# Designing a nanobody against a toxin co-regulated pilus biosynthesis protein Q domain

The target is a toxin co-regulated pilus biosynthesis protein Q C-terminal domain-containing protein from Oxalobacteraceae.

Target sequence, possibly a single domain: MPPAPVKAAPPPLPTWEILPRDRSVRTALERWTASAGWQLSWELAVDYPVVARTSISGTFETAVEAVAQSLERAEVPVKAVMYRGNRVLRIVAKGSE

Starting nanobody, numbered sequentially: EVQLVESGGGTVQPGGSLRLSCEVSGTTDRIILMGWDRQAPGKQRELVATIFNSGKIYYADSVKGRFAISRDKDKNTVYLEMNNLKPEDTAVYYCDVLIQLGALLNFRRSWGQGTQVTVSS

All structures and binding outcomes here are computed predictions, not measurements.

## 1. N53→A

N53, in the nanobody's CDR2, only grazes target Q69. What happens when it shrinks to alanine?

The mutant ranks about level with the starting design, which remains the reference, the best design so far. A53 grazes Q69 too, so the amide probably contributes little.

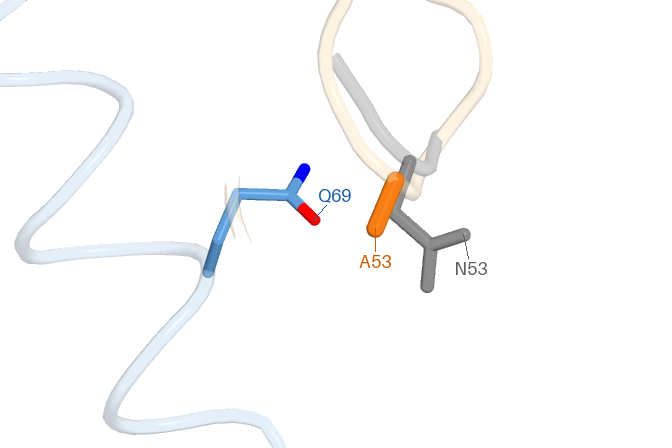
N53→A beside target Q69, with the old side chain gray, the new one orange and target residues blue. In every panel, a dashed line is a polar contact in that particular model; the text counts only contacts that most of the models share.

## 2. Y58→F/N106→R

Y58 in CDR2 rests on target E61, T62 and E65, while N106 in CDR3 has no steady partner. How does removing a hydroxyl from one and charging the other play out?

The pair ranks higher and becomes the reference. F58 keeps those contacts and adds target M82, and binder L47 and T50 settle against target T62. R106 merely brushes target A52 and T54. A less polar ring may suit the methionine, but neither substitution can be credited alone.

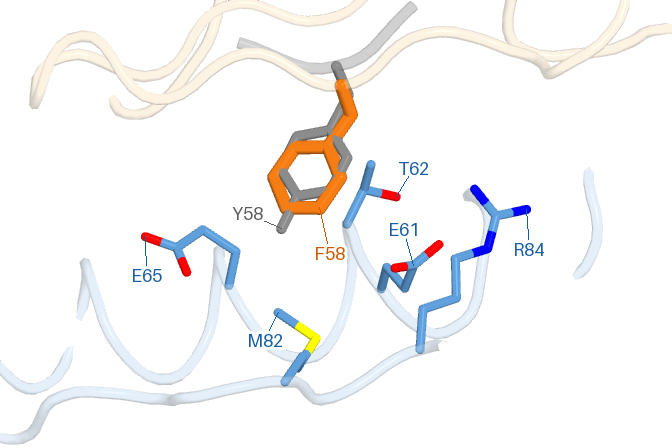
Y58→F with target E61, T62, E65, M82 and R84.

## 3. L98→V/R106→G

In CDR3, L98 lightly touches target I56 and A66, and R106 skims target A52 and T54. What do smaller residues do here?

This mutant ranks lower and is dropped. V98 packs against I56 and G106 barely reaches T54, while binder Q100 and L105 each lose a hydrogen bond to target S70. Glycine may loosen the loop, though valine could also be responsible.

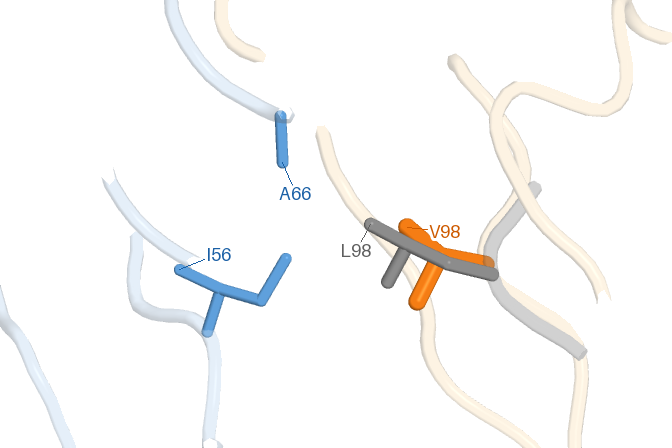
L98→V with target I56 and A66.

## 4. F58→R

Binder F58 lies against target E61, T62, E65 and M82. With glutamates so close, how does arginine fare?

It ranks far lower, so F58 stays. R58 forms a salt bridge with E61 but sits near the like charge of target R84. The ring's packing disappears, as does that of binder L47 and T50 on T62. The ion pair apparently cannot replace a packed surface.

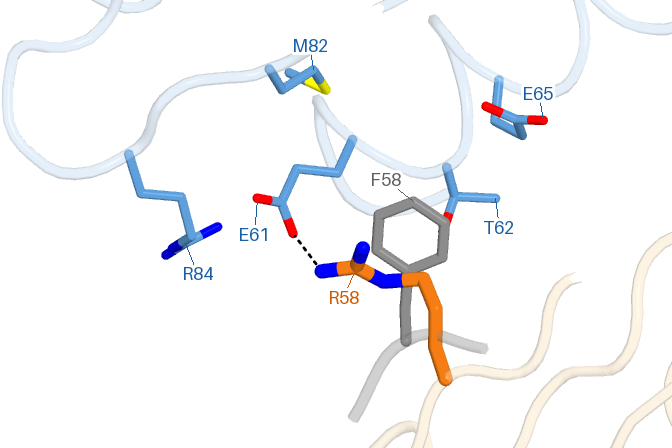
F58→R with target E61, T62, E65, M82 and R84.

## 5. F58→L

Leucine is hydrophobic like phenylalanine, but has no ring. Can it fill F58's place on target E61, T62, E65 and M82?

The ranking falls, and the reference holds. L58 reaches only E61 and T62, and binder T50 leaves T62. The breadth of the ring seems to matter as well as its hydrophobicity.

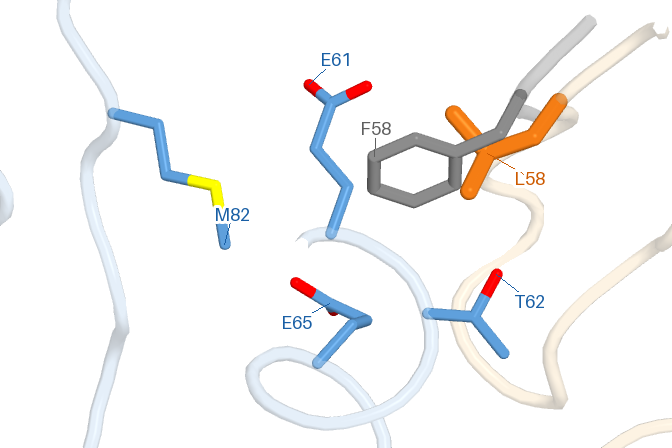
F58→L with target E61, T62, E65 and M82.

## 6. F58→E

The patch under F58, target E61, T62, E65 and M82, has target R84 nearby. What does a negative charge do?

Glutamate ranks far lower and is discarded. It scarcely touches E61, T62 or R84. Binder L47 and T50 come off T62, and binder S54 loses its hydrogen bond to target Q69. With either charge faring poorly, this position appears to call for neutral packing.

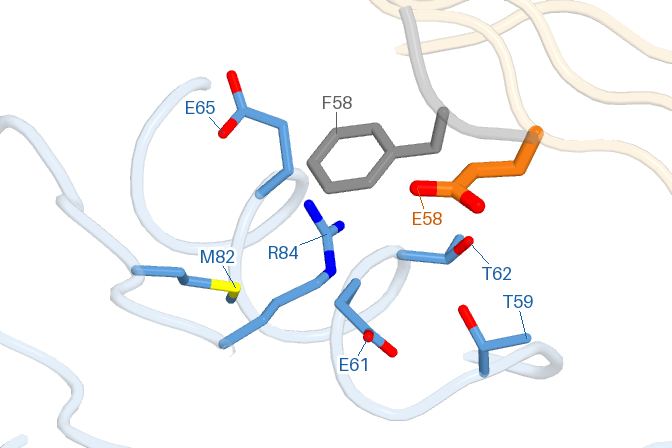
F58→E with target T59, E61, T62, E65, M82 and R84.

## 7. R106→W

Binder R106 makes only glancing contact with target A52 and T54. What does a large aromatic make of that position?

Tryptophan ranks lower, leaving R106 in place. It finds no steady partner, and the hydrogen bonds from binder Q100 and L105 to target S70 vanish, as in mutant 3. Position 106 may therefore act indirectly, through the shape of CDR3.

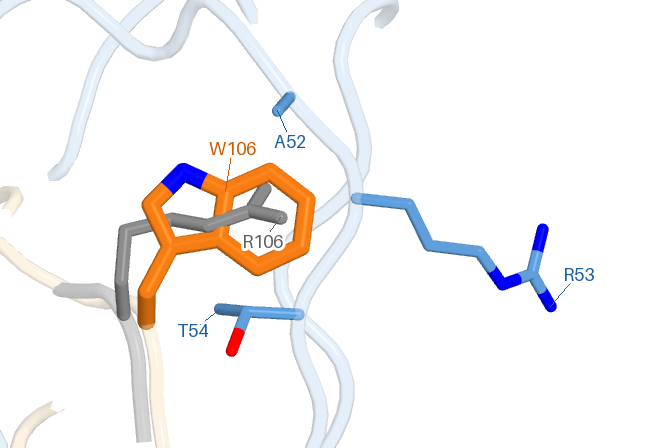
R106→W with target A52, R53 and T54.

## 8. R30→Y

R30 in CDR1 hydrogen-bonds to the backbone of target Q69, pairs with E72 and leans on the similarly charged R73. How does tyrosine compare?

The two rank about the same, and R30 is kept. Y30 retains only the packing on R73. Relief from charge repulsion may offset the lost polar contacts, or this exposed spot may count for little.

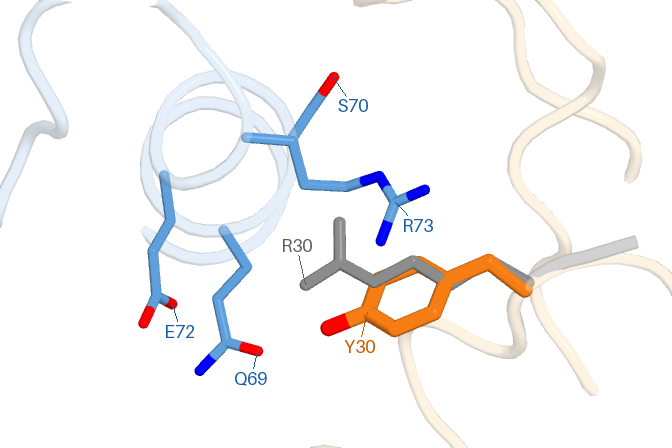
R30→Y with target Q69, S70, E72 and R73.

## 9. L104→W

L104 in CDR3 sits on target L71 and A74. Does a bigger side chain change anything?

The ranking barely moves, so the reference is unchanged. W104 adds target P49 and S70, but binder L105 loses L71. The gain and the loss may cancel.

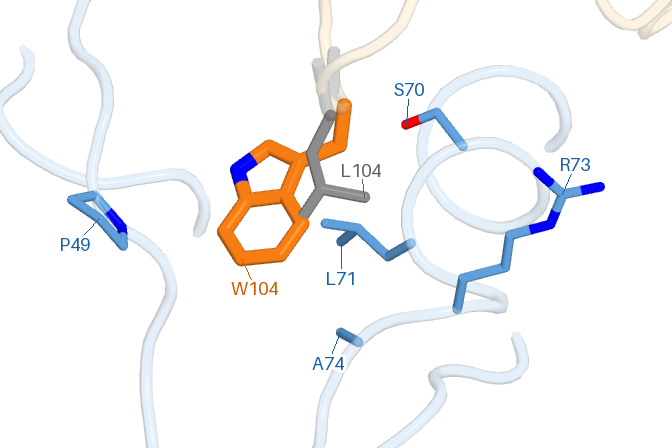
L104→W with target P49, S70, L71, R73 and A74.

## 10. Q100→E

Q100 in CDR3 packs against target S70 and hydrogen-bonds to both its side chain and its backbone. What follows when the amide becomes an acid?

The mutant ranks higher and takes over as the reference. E100 keeps the packing and the side-chain bond but drops the backbone bond, while binder F107 gains target A66. A carboxylate may be a better acceptor for the serine hydroxyl, though the contacts alone do not explain the rise.

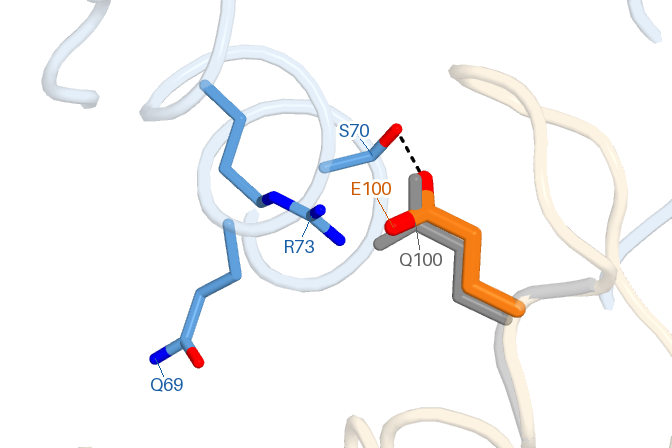
Q100→E with target Q69, S70 and R73.

## 11. L105→F

L105 in CDR3 nestles against target V67 and L71, and its backbone hydrogen-bonds to target T54 and S70. How does this hydrophobic site take a ring?

Phenylalanine ranks lower and is not kept. It preserves the backbone bonds and also reaches target I18, V25 and S70, but binder L104 loses target R73 and A74, and F107 loses A66. The extra bulk probably displaces its neighbors.

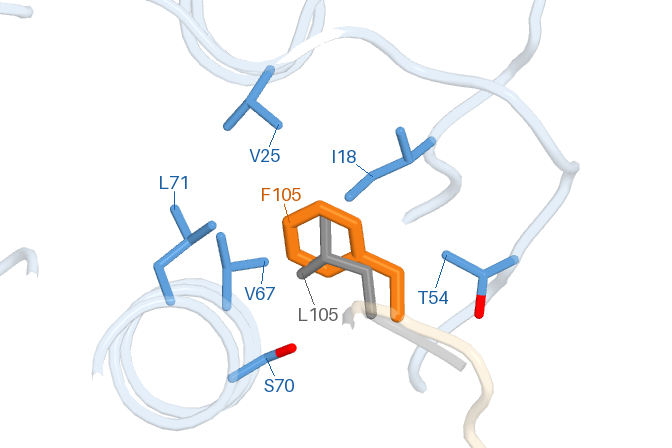
L105→F with target I18, V25, T54, V67, S70 and L71.

## 12. L105→Y

Tyrosine brings a hydroxyl as well as a ring. What happens when it takes L105's seat on target V67 and L71?

This too ranks lower, so leucine remains. Y105 contacts target I18, V25 and L71 and hydrogen-bonds to the backbone of P49. However, it loses V67 and the backbone bond to T54, and binder L104 slips off L71. Again, a ring seems to shift the loop's fit.

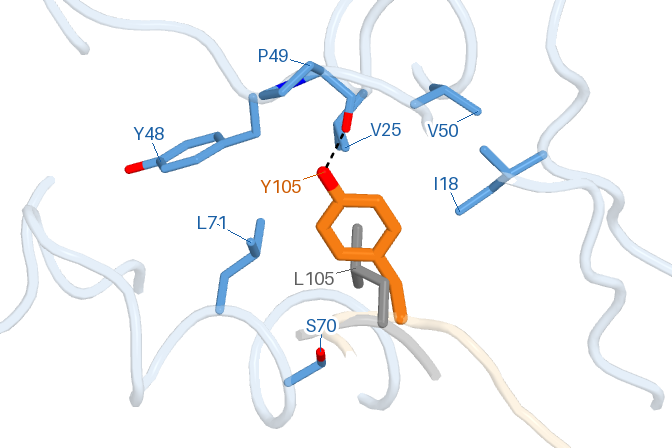
L105→Y with target I18, V25, Y48, P49, V50, S70 and L71.

## 13. E100→F/L105→F

Binder E100 hydrogen-bonds to target S70, while L105 packs on V67 and L71 and bonds to T54 and S70. What if both become phenylalanine?

The result ranks far lower, and the reference stands. F100 touches S70 without a hydrogen bond. F105 lies against target V25, V50 and L71, with its backbone bonds gone. Since L105→F alone costs less, replacing E100 likely adds to the damage.

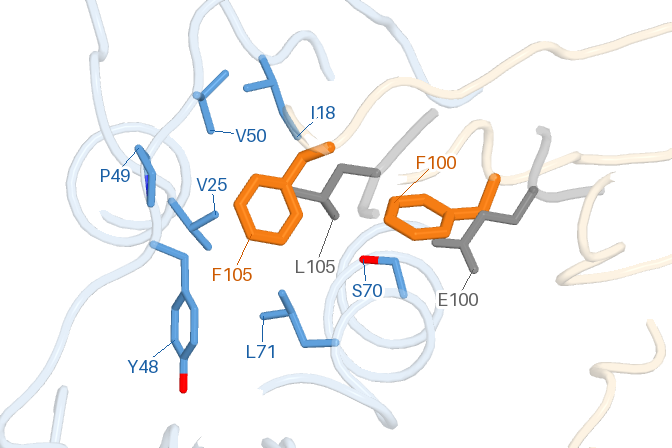
E100→F/L105→F with target I18, V25, Y48, P49, V50, S70 and L71.

## 14. R109→H

R109 in CDR3 hydrogen-bonds to the backbone of target S57, on a strand. How does the shorter histidine do?

Histidine ranks higher, giving a new reference. H109 keeps the bond and also packs against S57. Binder F107 gains a backbone bond to target T54, L98 meets target I56, and framework D37 meets target L13. A compact ring may let CDR3 lie closer along the strand.

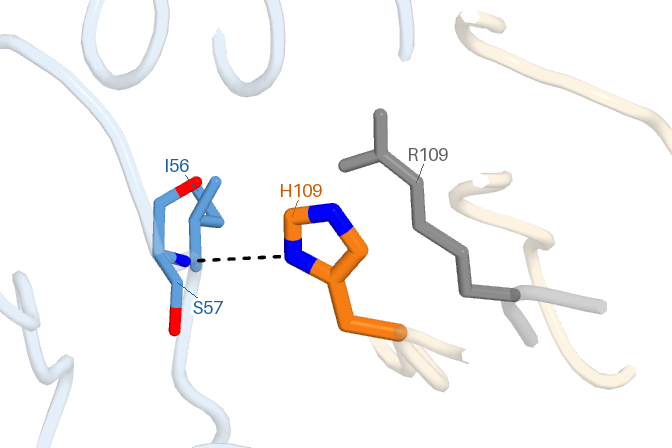
R109→H with target I56 and S57.

## 15. L105→N/H109→F

Binder L105 packs on target V67 and L71, and H109 bonds to and rests on target S57. What comes of making the first polar and the second nonpolar?

The mutant ranks far lower and is set aside. N105 keeps L71 and the backbone bond to S70, but loses V67 and the bond to T54. F109 touches S57 without hydrogen bonding, and binder W111 leaves S57. An amide in a hydrophobic site and a missing bond are both plausible causes.

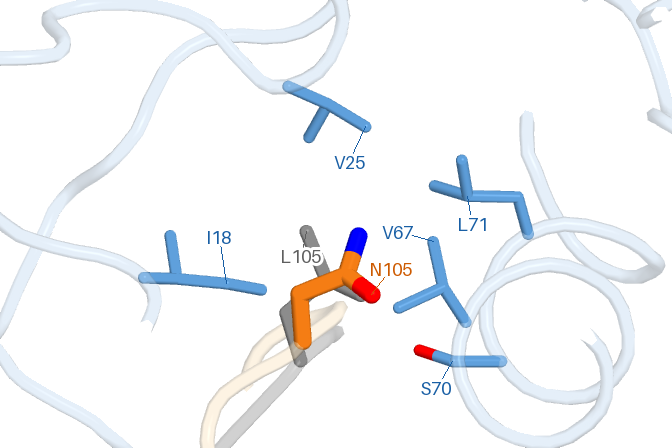
L105→N with target I18, V25, V67, S70 and L71.

## 16. F52→R/L105→W

F52 in CDR2 covers target T62, E65, A66 and Q69 along a helix, and L105 sits on target V67 and L71. How do arginine and tryptophan fare together?

They rank far lower, and neither is adopted. The complex cannot be modelled with confidence, so no new contacts can be described. Burying a charge at 52 or crowding the site at 105 could each contribute.

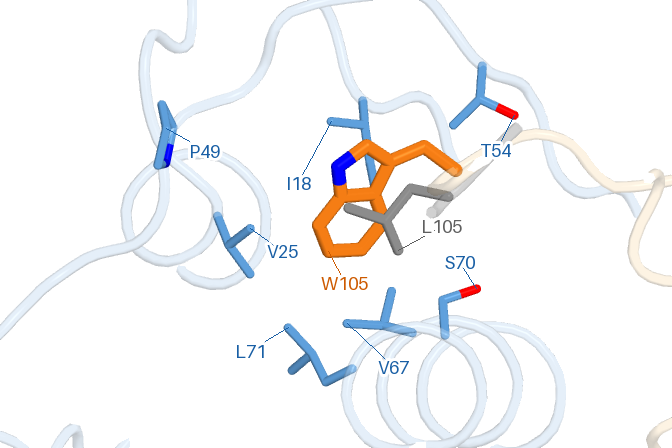
L105→W with target I18, V25, P49, T54, V67, S70 and L71.

## 17. F52→L

Can a smaller hydrophobic residue stand in for binder F52 on target T62, E65, A66 and Q69?

Leucine ranks lower, so F52 is retained. L52 touches only E65, although binder R30 regains a salt bridge with target E72. A broad ring seems better able to span this face of the helix.

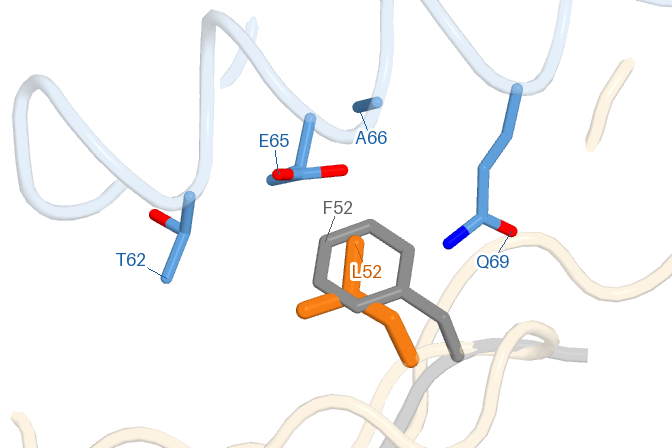
F52→L with target T62, E65, A66 and Q69.

## 18. K56→R

K56 in CDR2 packs against target E65 and forms a salt bridge with it. Does the kind of positive side chain matter?

The ranking is essentially unchanged, and K56 stays. R56 keeps both interactions and adds a hydrogen bond to the backbone of target A80, which apparently brings little.

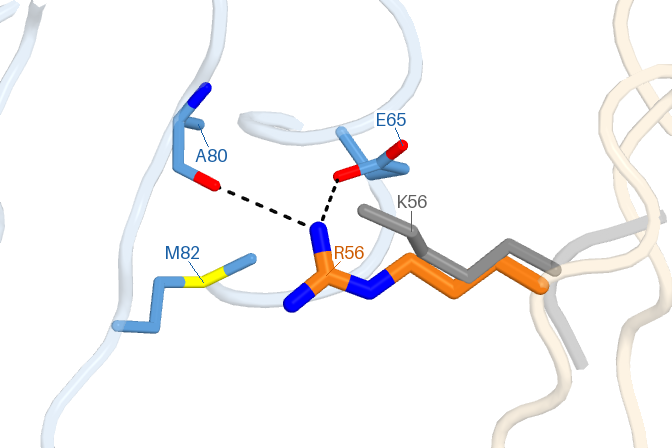
K56→R with target E65, A80 and M82.

## What this target wants

The best design is mutant 14, carrying Y58→F/Q100→E/N106→R/R109→H. It ranks far higher than the start, and its predicted interface is confident.

Final sequence: EVQLVESGGGTVQPGGSLRLSCEVSGTTDRIILMGWDRQAPGKQRELVATIFNSGKIFYADSVKGRFAISRDKDKNTVYLEMNNLKPEDTAVYYCDVLIELGALLRFRHSWGQGTQVTVSS

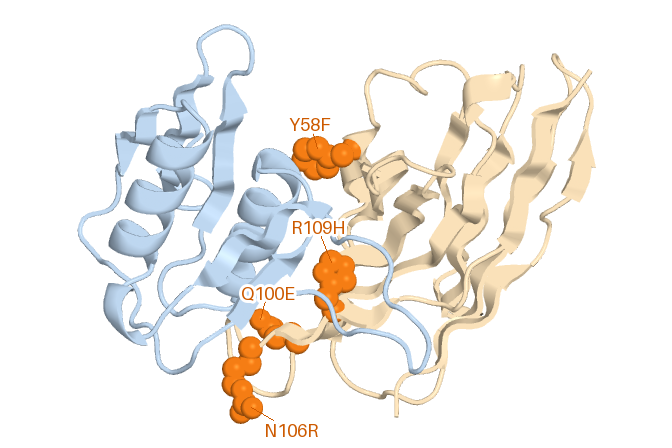
The final complex, with the target pale blue, the nanobody pale orange and side chains that differ from the start as orange spheres.

In CDR2, the predictions favor phenylalanine at 52 and 58, covering the target helix from E61 to Q69 and reaching M82. Either lysine or arginine at 56 can pair with target E65.

In CDR3, they favor glutamate at 100 to bond with target S70, and histidine at 109 against target S57. Leucine fits best at 105, packing on target V67 and L71 while its backbone bonds to T54 and S70. Arginine is preferred to tryptophan at 106, despite little direct contact. Binder positions 30, 53 and 104 tolerate the substitutions tried.

The predictions argue against a charge at 58, leucine in place of either CDR2 ring, and aromatic bulk at 105, where extra contacts come at the expense of the loop's existing ones.